Mutating a nanobody against an archaeal VapC ribonuclease

The starting design is a nanobody (VHH) that sits against a largely helical face of the archaeal ribonuclease VapC, using all three CDR loops and part of its framework. All structures and binding effects described here come from prediction, not from experiment.

Target sequence: MYVETDFLVALLKEEDWLRDAALRSLDEHDDIHTSILSYAEVLVLFYDREASAYEIDAPRAVANLLELVPIEPAPHEDAVLAATVFIDEHGLTPFDALHAGVAATNDETVLSSDRAYDSVGLDRQPLDSDETS

Starting binder: QWQLVESGGGLVQAGGSLRLSCTASGFKRPIYLMGWYRQTAGNEREWVALISRRGLTLYADSVKGRFTISRDNAKNTVYLQMNSLKPEDTAVYYCTADHLVYIPDKDRYWGQGTPVTVSS

Co-folded model of the target and the binder:
């Protein structure tokens, strides 16, 4: 059974009105799963743009959620887990962290104008070939 | 009552290895995430490695490639194999265990800590 972002939020927030229903659904169904889209939305929802900080402990929260709600296809789980390290250690924004996670888990070079990928130890090819320091 | 029993810490030369272990017992609810945090003097605890029940692993960049986390679910035991140790790895290492639901200090349990000292 496919679940979407509201299911993940219900599990994360202690005071969520759907929390008990989500927990019961996990007991009643063996095949609850989602996609990388729901995890990306969770990271966005818990990112405070004004503080430039996350309202959750992303490595811990994502690892616990993946125990309950796997991602299909399964290799995308590695990308999301890697993204949480970029979040925790480098402070990347949600989609920068997810792009970095995908590139890192596939050993890919990132073609981008964004120097943030250099700062986190990825191989970056500048989109603008005239780029200098 | 619940216990997290840690072992394997100590004094080791730089470049050496240690193996930490932690056994969880007496918990009434399932333990899903287990792992290790460490704390140096004057600093907050930092995560080192995490492992889920199905074997998903996560490492801090500072230890990736040198440390390996593993888990025996039948024994409720988590291990941390620490290789190529550096003086910077000197810290008190804390075992952790989480229940299913994320509530920062309510659903995470901590061991008492095991000191690791890496001399040059």
């Amino acid at each position: 059974m496919y679940v979407e972002t509201d299911f993940l939020v219900a599990l994360l927030k202690e005071e969520d009105w759907l929390r008990d229903a989500a927990l019961r659904s996990l007991d009643e169904h063996d095949d609850i799963h989602t996609s990388i889209l729901s995890y990306a939305e969770v990271l966005v929802l818990f990112y405070d743009r004004e503080a430039s900080a996350y309202e959750i402990d992303a490595p811990r929260a994502v690892a616990n959620l993946l125990e309950l709600v796997p991602i299909e296809p399964a290799p995308h789980e590695d990308a999301v887990l890697a993204a949480t390290v970029f979040i925790d250690e480098h402070g990347l924004t949600p989609f920068d962290a997810l792009h970095a996670g995908v590139a890192a888990t596939n050993d890919e070079t990132v073609l981008s104008s964004d120097r943030a990928y250099d700062s986190v130890g990825l191989d970056r090819q500048p989109l603008d070939s005239d780029e200098t320091s | 009552q619940w216990q997290l029993v840690e072992s394997g810490g100590g004094l080791v030369q730089a470049g050496g290895s240690l193996r930490l272990s932690c056994t969880a017992s007496g918990f009434k609810r399932p333990i899903y995430l287990m792992g290790w945090y460490r704390q140096t003097a004057g600093n907050e605890r930092e995560w080192v490695a995490l492992i889920s029940r199905r074997g998903l692993t996560l490492y801090a960049d500072s230890v990736k490639g040198r440390f390996t986390i593993s888990r025996d679910n039948a024994k409720n035991t988590v291990y941390l194999q620490m290789n190529s140790l550096k003086p910077e790895d000197t810290a008190v290492y804390y075992c952790t265990a989480d229940h299913l639901v994320y509530i920062p200090d309510k659903d995470r349990y901590w061991g008492q800590g095991t000191p690791v000292t890496v001399s040059s």

Residues are numbered sequentially along each chain, not by an antibody scheme. In CDR1, L33 rests on target R60, A63 and N64. CDR2 gathers around target E67 and extends to target L81, while CDR3 reaches target L12, E14 and R19. Mutations always refer to the binder, and each design is compared with the baseline, the best design so far.

Carrying Y102->R and P104->G, the binder is predicted to bind better than the starting design. CDR3 position 102 leaves target L12 and R60 for E14, a suitable neighbor for arginine, and binder V101 gains a backbone hydrogen bond to target R19. Position 104 has no lasting contact either way, though glycine may free the loop. Neither mutation can be credited alone, and both enter the baseline.

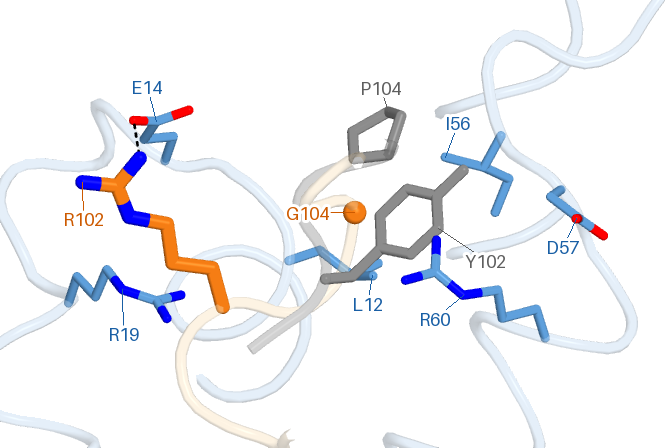
Y102->R and P104->G near target L12, E14 and R60, with old side chains gray, new ones orange and target residues blue. These views use one predicted model apiece and draw its polar contacts as dashes; some don't hold up in repeat predictions, and the text doesn't count them.

Y32->V greatly weakens predicted affinity for the target. The CDR1 tyrosine lies against target E67, and a short, branched valine may be unable to replace it. The mutant cannot be placed reliably, so its contacts are unknown.

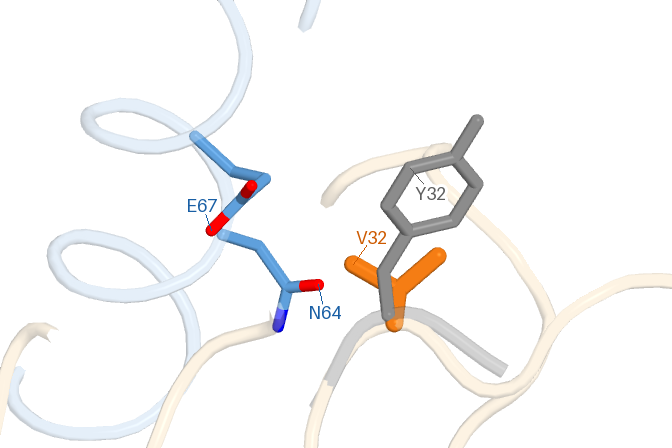
Y32->V beside target N64 and E67.

Modelled binding after I103->R is much weaker. This CDR3 isoleucine nestles among target L12, A61, N64 and L65, a mostly nonpolar patch that probably cannot accommodate a long, charged side chain. No dependable arrangement emerges for the mutant.

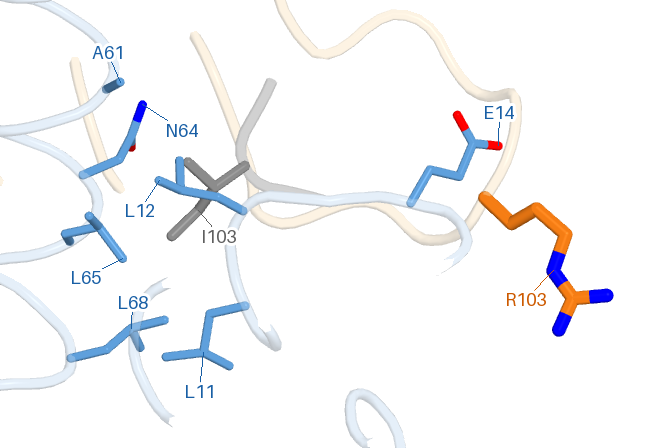
I103->R laid onto the earlier design's pose, near target L12, A61, N64 and L65.

L58->V is evaluated for its effect on binding, and the prediction is favorable. In CDR2, leucine presses on target P59, L81 and V85, whereas valine only grazes L81, T84 and V85. Contacts also shift in CDR3, where V101 meets target N64. The smaller residue may let the binder settle differently, but the contacts do not clearly explain the gain. V58 joins the baseline.

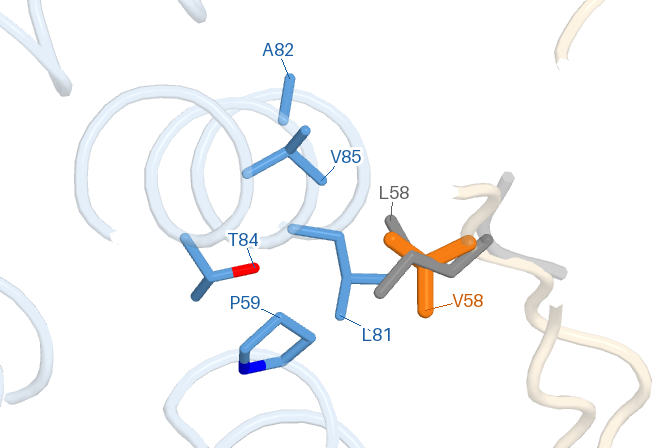
L58->V among target P59, L81, T84 and V85.

Predicted binding to the target, given R54->Y, drops sharply. The CDR2 arginine hydrogen-bonds to the backbone of target L66 and forms a salt bridge with target E77. Tyrosine lacks the charge for that bridge, which may be why the mutant finds no convincing position.

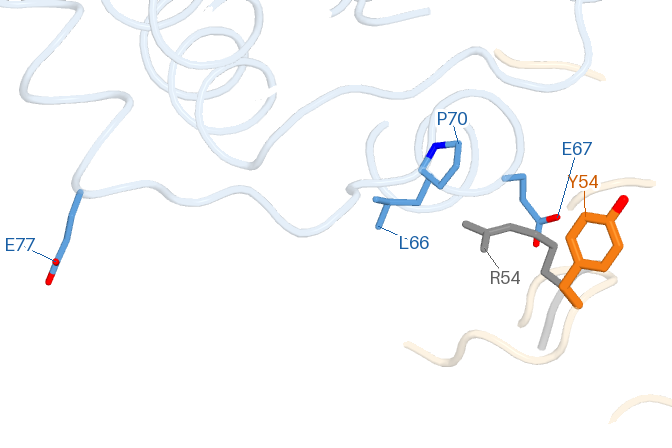
R54->Y near target L66, E67 and E77.

Carrying Y32->K and D105->Q, the binder is expected to bind far worse than the baseline. Lysine keeps the tyrosine's contact with target E67 but not L68, and binder R53 loses its backbone hydrogen bond to E67. In CDR3, glutamine gives up the aspartate's light contact with target R60. Either mutation could be responsible.

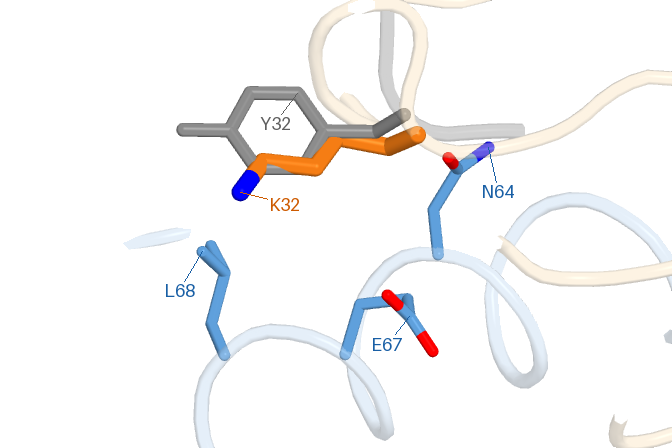
Y32->K beside target N64, E67 and L68.

Y32->N leaves predicted affinity about as it is. Asparagine loses target L68 but still touches E67 and adds a hydrogen bond to N64, apparently an even trade. An aromatic ring thus seems dispensable here, although the baseline keeps Y32.

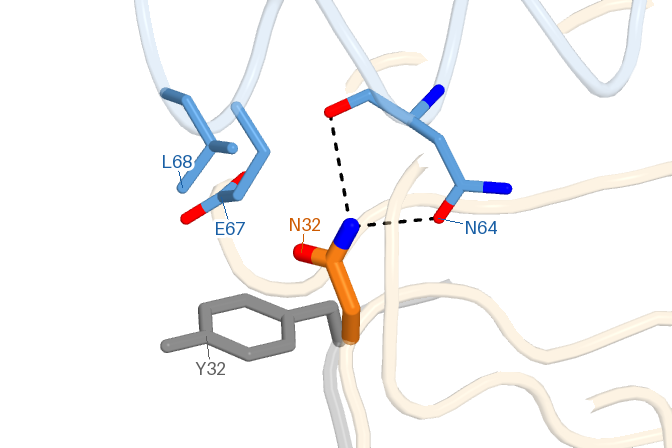
Y32->N with target N64, E67 and L68.

Computed binding after L100->Y is weaker. The CDR3 leucine only brushes target R19, while tyrosine lies against it, and binder R54 gains a salt bridge to target E67. These added contacts do not explain the loss, a reminder that more contact need not mean a better design.

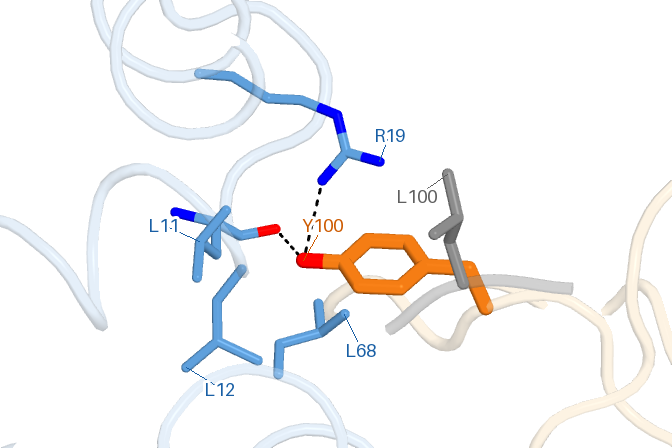
L100->Y near target L12, R19 and L68.

For S52->R, the predicted effect on binding is strongly unfavorable. The small CDR2 serine just reaches target E67. Arginine could complement that charge, but the mutant has no trustworthy placement, suggesting too little room for it.

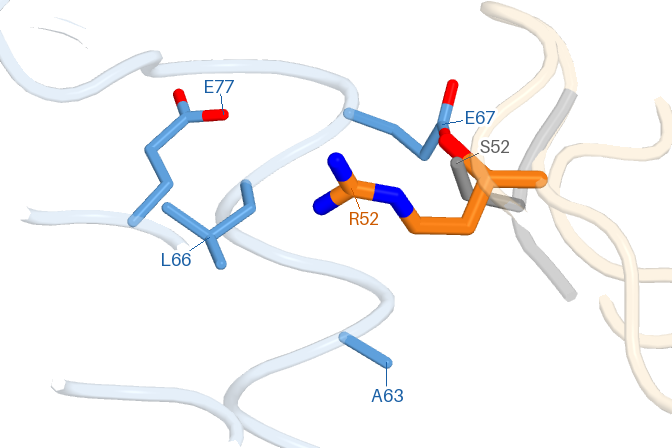
S52->R near target A63, L66 and E67.

Modelled binding, given V101->P, rises. Proline gives up the valine's backbone hydrogen bond to target R19, keeps its contacts with target N64 and L65, and adds L68. Backbone hydrogen bonds also appear from binder L33 to target E67 and from binder G104 to target R60. The rigid ring may hold CDR3 in a better-fitting shape, and P101 is carried forward.

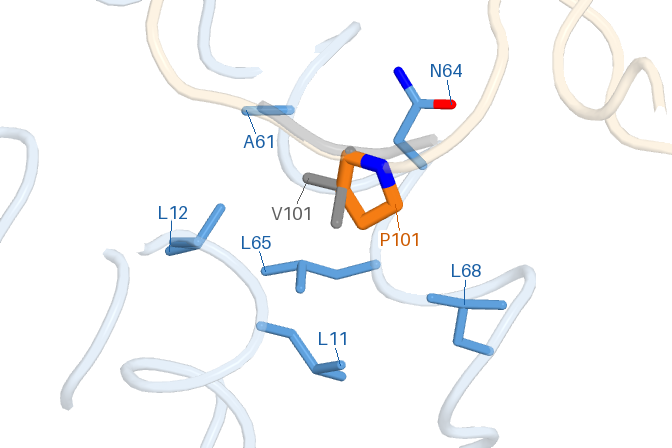
V101->P among target N64, L65 and L68.

Carrying L56->I, the binder is predicted to bind worse than the baseline. Both CDR2 side chains touch target L66 and L81, but only leucine reaches E77. Contacts around target E67 also rearrange, with some gained and the backbone bond from binder L33 lost. Since the two residues are isomers, shape is the likely cause.

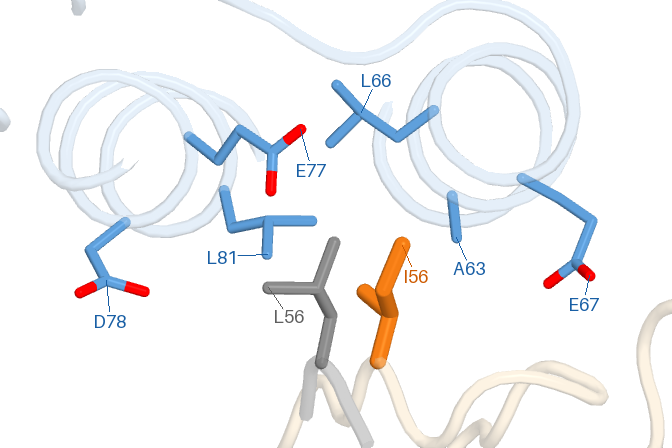
L56->I near target L66, E77 and L81.

S52->Q greatly weakens computed affinity. Glutamine retains the contact with target E67 and adds a hydrogen bond to the backbone of target A63. However, binder L33 and R53 each lose a contact with E67, and binder L56 leaves target L66. As with arginine, a long side chain seems to displace its neighbors.

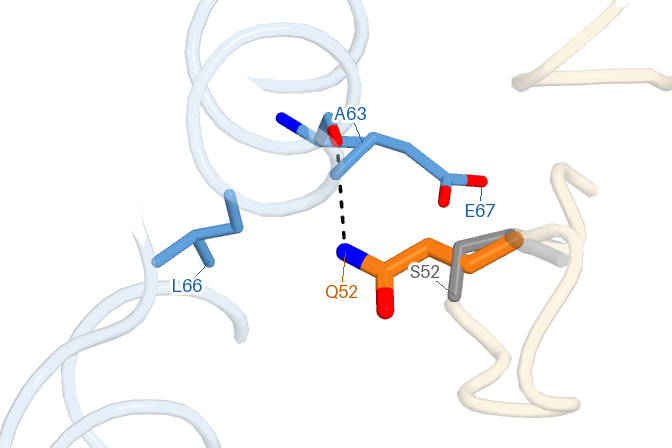
S52->Q beside target A63, L66 and E67.

Predicted binding after R53->A is about the same. This CDR2 position stops leaning on target E67 but keeps its backbone hydrogen bond to it, so the arginine side chain appears to add little. The baseline is unchanged.

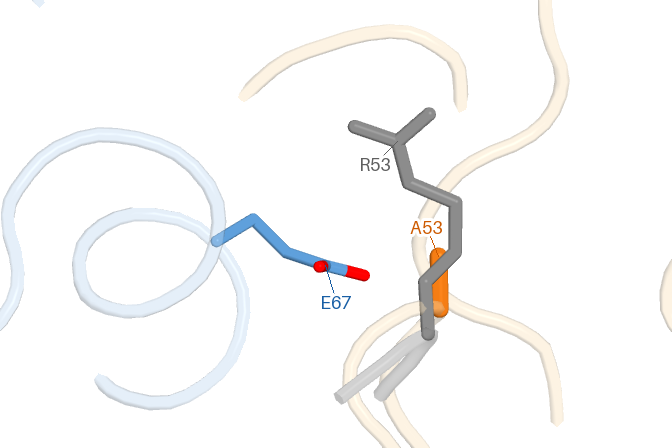
R53->A next to target E67.

P101->E is assessed for its effect on binding, and the prediction is unfavorable. The proline's contacts with target N64, L65 and L68 give way to a glancing touch on R19, and binder L33 loses its backbone bond to target E67. Flexible, charged glutamate probably suits the two target leucines poorly.

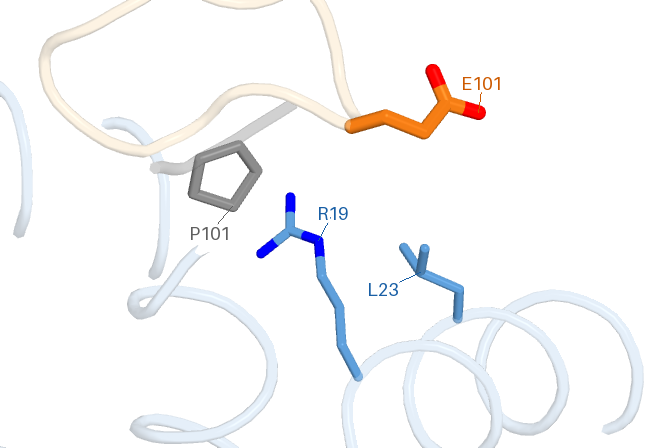
P101->E near target R19 and L23, with the old binder laid onto the new pose.

Expected binding, given K106->N, stays level. In CDR3, a salt bridge to target E15 is exchanged for a hydrogen bond to target E14, and binder R102 gains a salt bridge to E14. The changes plausibly cancel, and K106 stays.

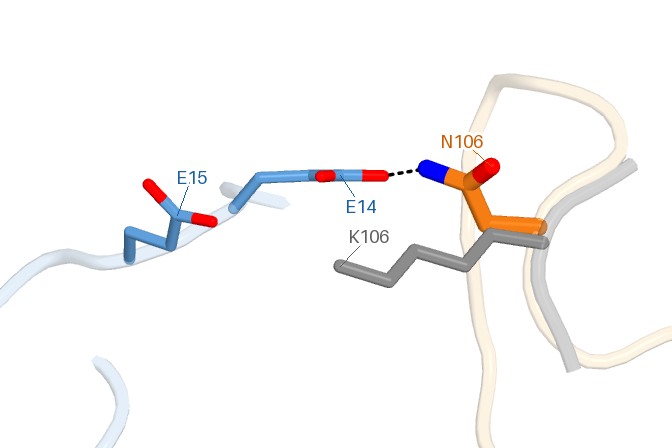
K106->N beside target E14 and E15.

Carrying L33->D, the binder is modelled as binding far worse than the baseline. Leucine covers target R60, A63 and N64 in the middle of the site. Aspartate would offer less nonpolar surface and bring a negative charge near target E67. Both are likely costs, though the mutant's position is too uncertain to confirm them.

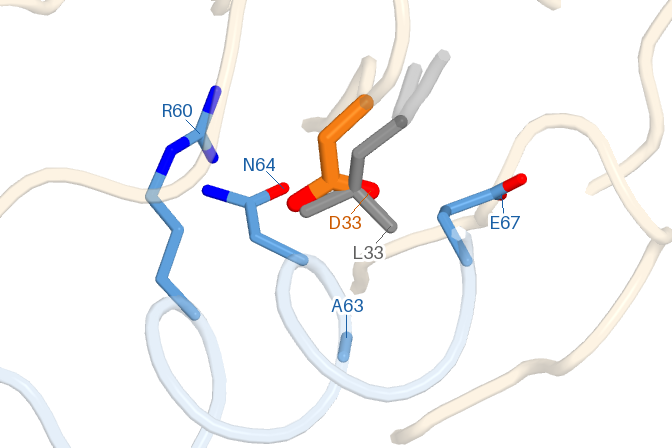
L33->D among target R60, A63, N64 and E67.

I103->N leaves predicted affinity essentially unchanged. In the current baseline, isoleucine touches target I56. Asparagine keeps that contact and hydrogen-bonds to the backbones of target L12 and E55, perhaps offsetting the cost of its polarity. The baseline retains I103.

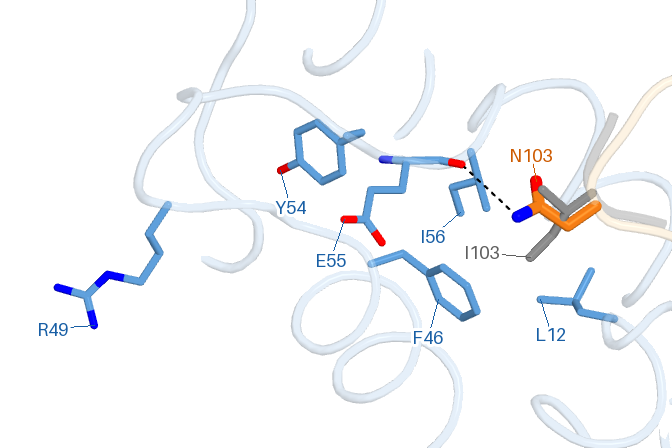
I103->N near target L12, E55 and I56.

Computed binding after S52->T is stronger. Threonine keeps the serine's contact with target E67 and adds A63, although binder P101 loses target L65. One extra methyl group seems to fill a space too small for glutamine or arginine. T52 is kept.

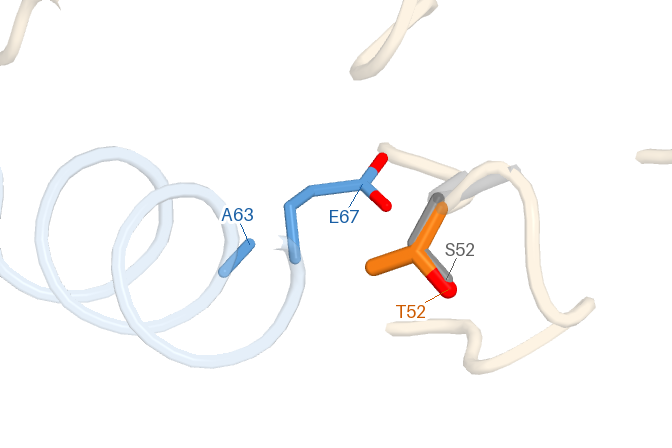
S52->T beside target A63 and E67.

The best design overall combines S52->T, L58->V, V101->P, Y102->R and P104->G. It is predicted to bind far better than the start, with a confidently modelled interface.

Final binder: QWQLVESGGGLVQAGGSLRLSCTASGFKRPIYLMGWYRQTAGNEREWVALITRRGLTVYADSVKGRFTISRDNAKNTVYLQMNSLKPEDTAVYYCTADHLPRIGDKDRYWGQGTPVTVSS

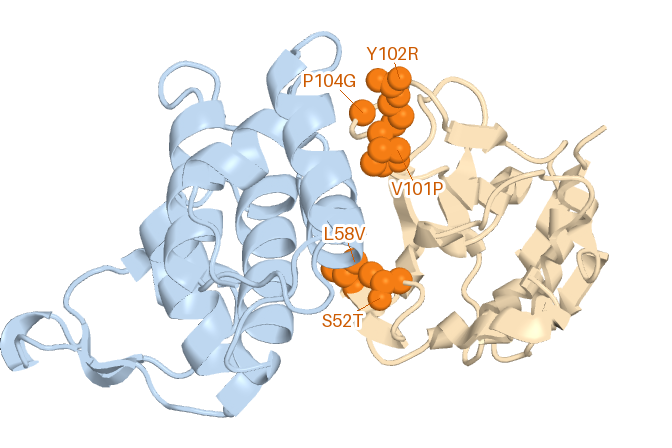
The final complex, with the target pale blue, the binder pale orange and side chains that differ from the start as orange spheres.

The predictions favor a close fit to the target helix running from P59 to L68. On the binder, that means nonpolar leucine at 33, compact threonine at 52, tyrosine or asparagine at 32, and proline at 101. Toward target E77 and L81, they favor arginine at 54, leucine at 56 and the smaller valine at 58. Binder R102 and G104 are favored as a pair. Other modelled contacts remain untested, including binder W47 with target V85 and D88, and binder D98 with target R60 and N64.

Binder positions 53, 103 and 106 tolerate alanine, asparagine and asparagine, respectively. The predictions argue against long side chains at 52, acids at 33 or 101, arginine at 103, tyrosine at 54 or 100, valine at 32 and isoleucine at 56.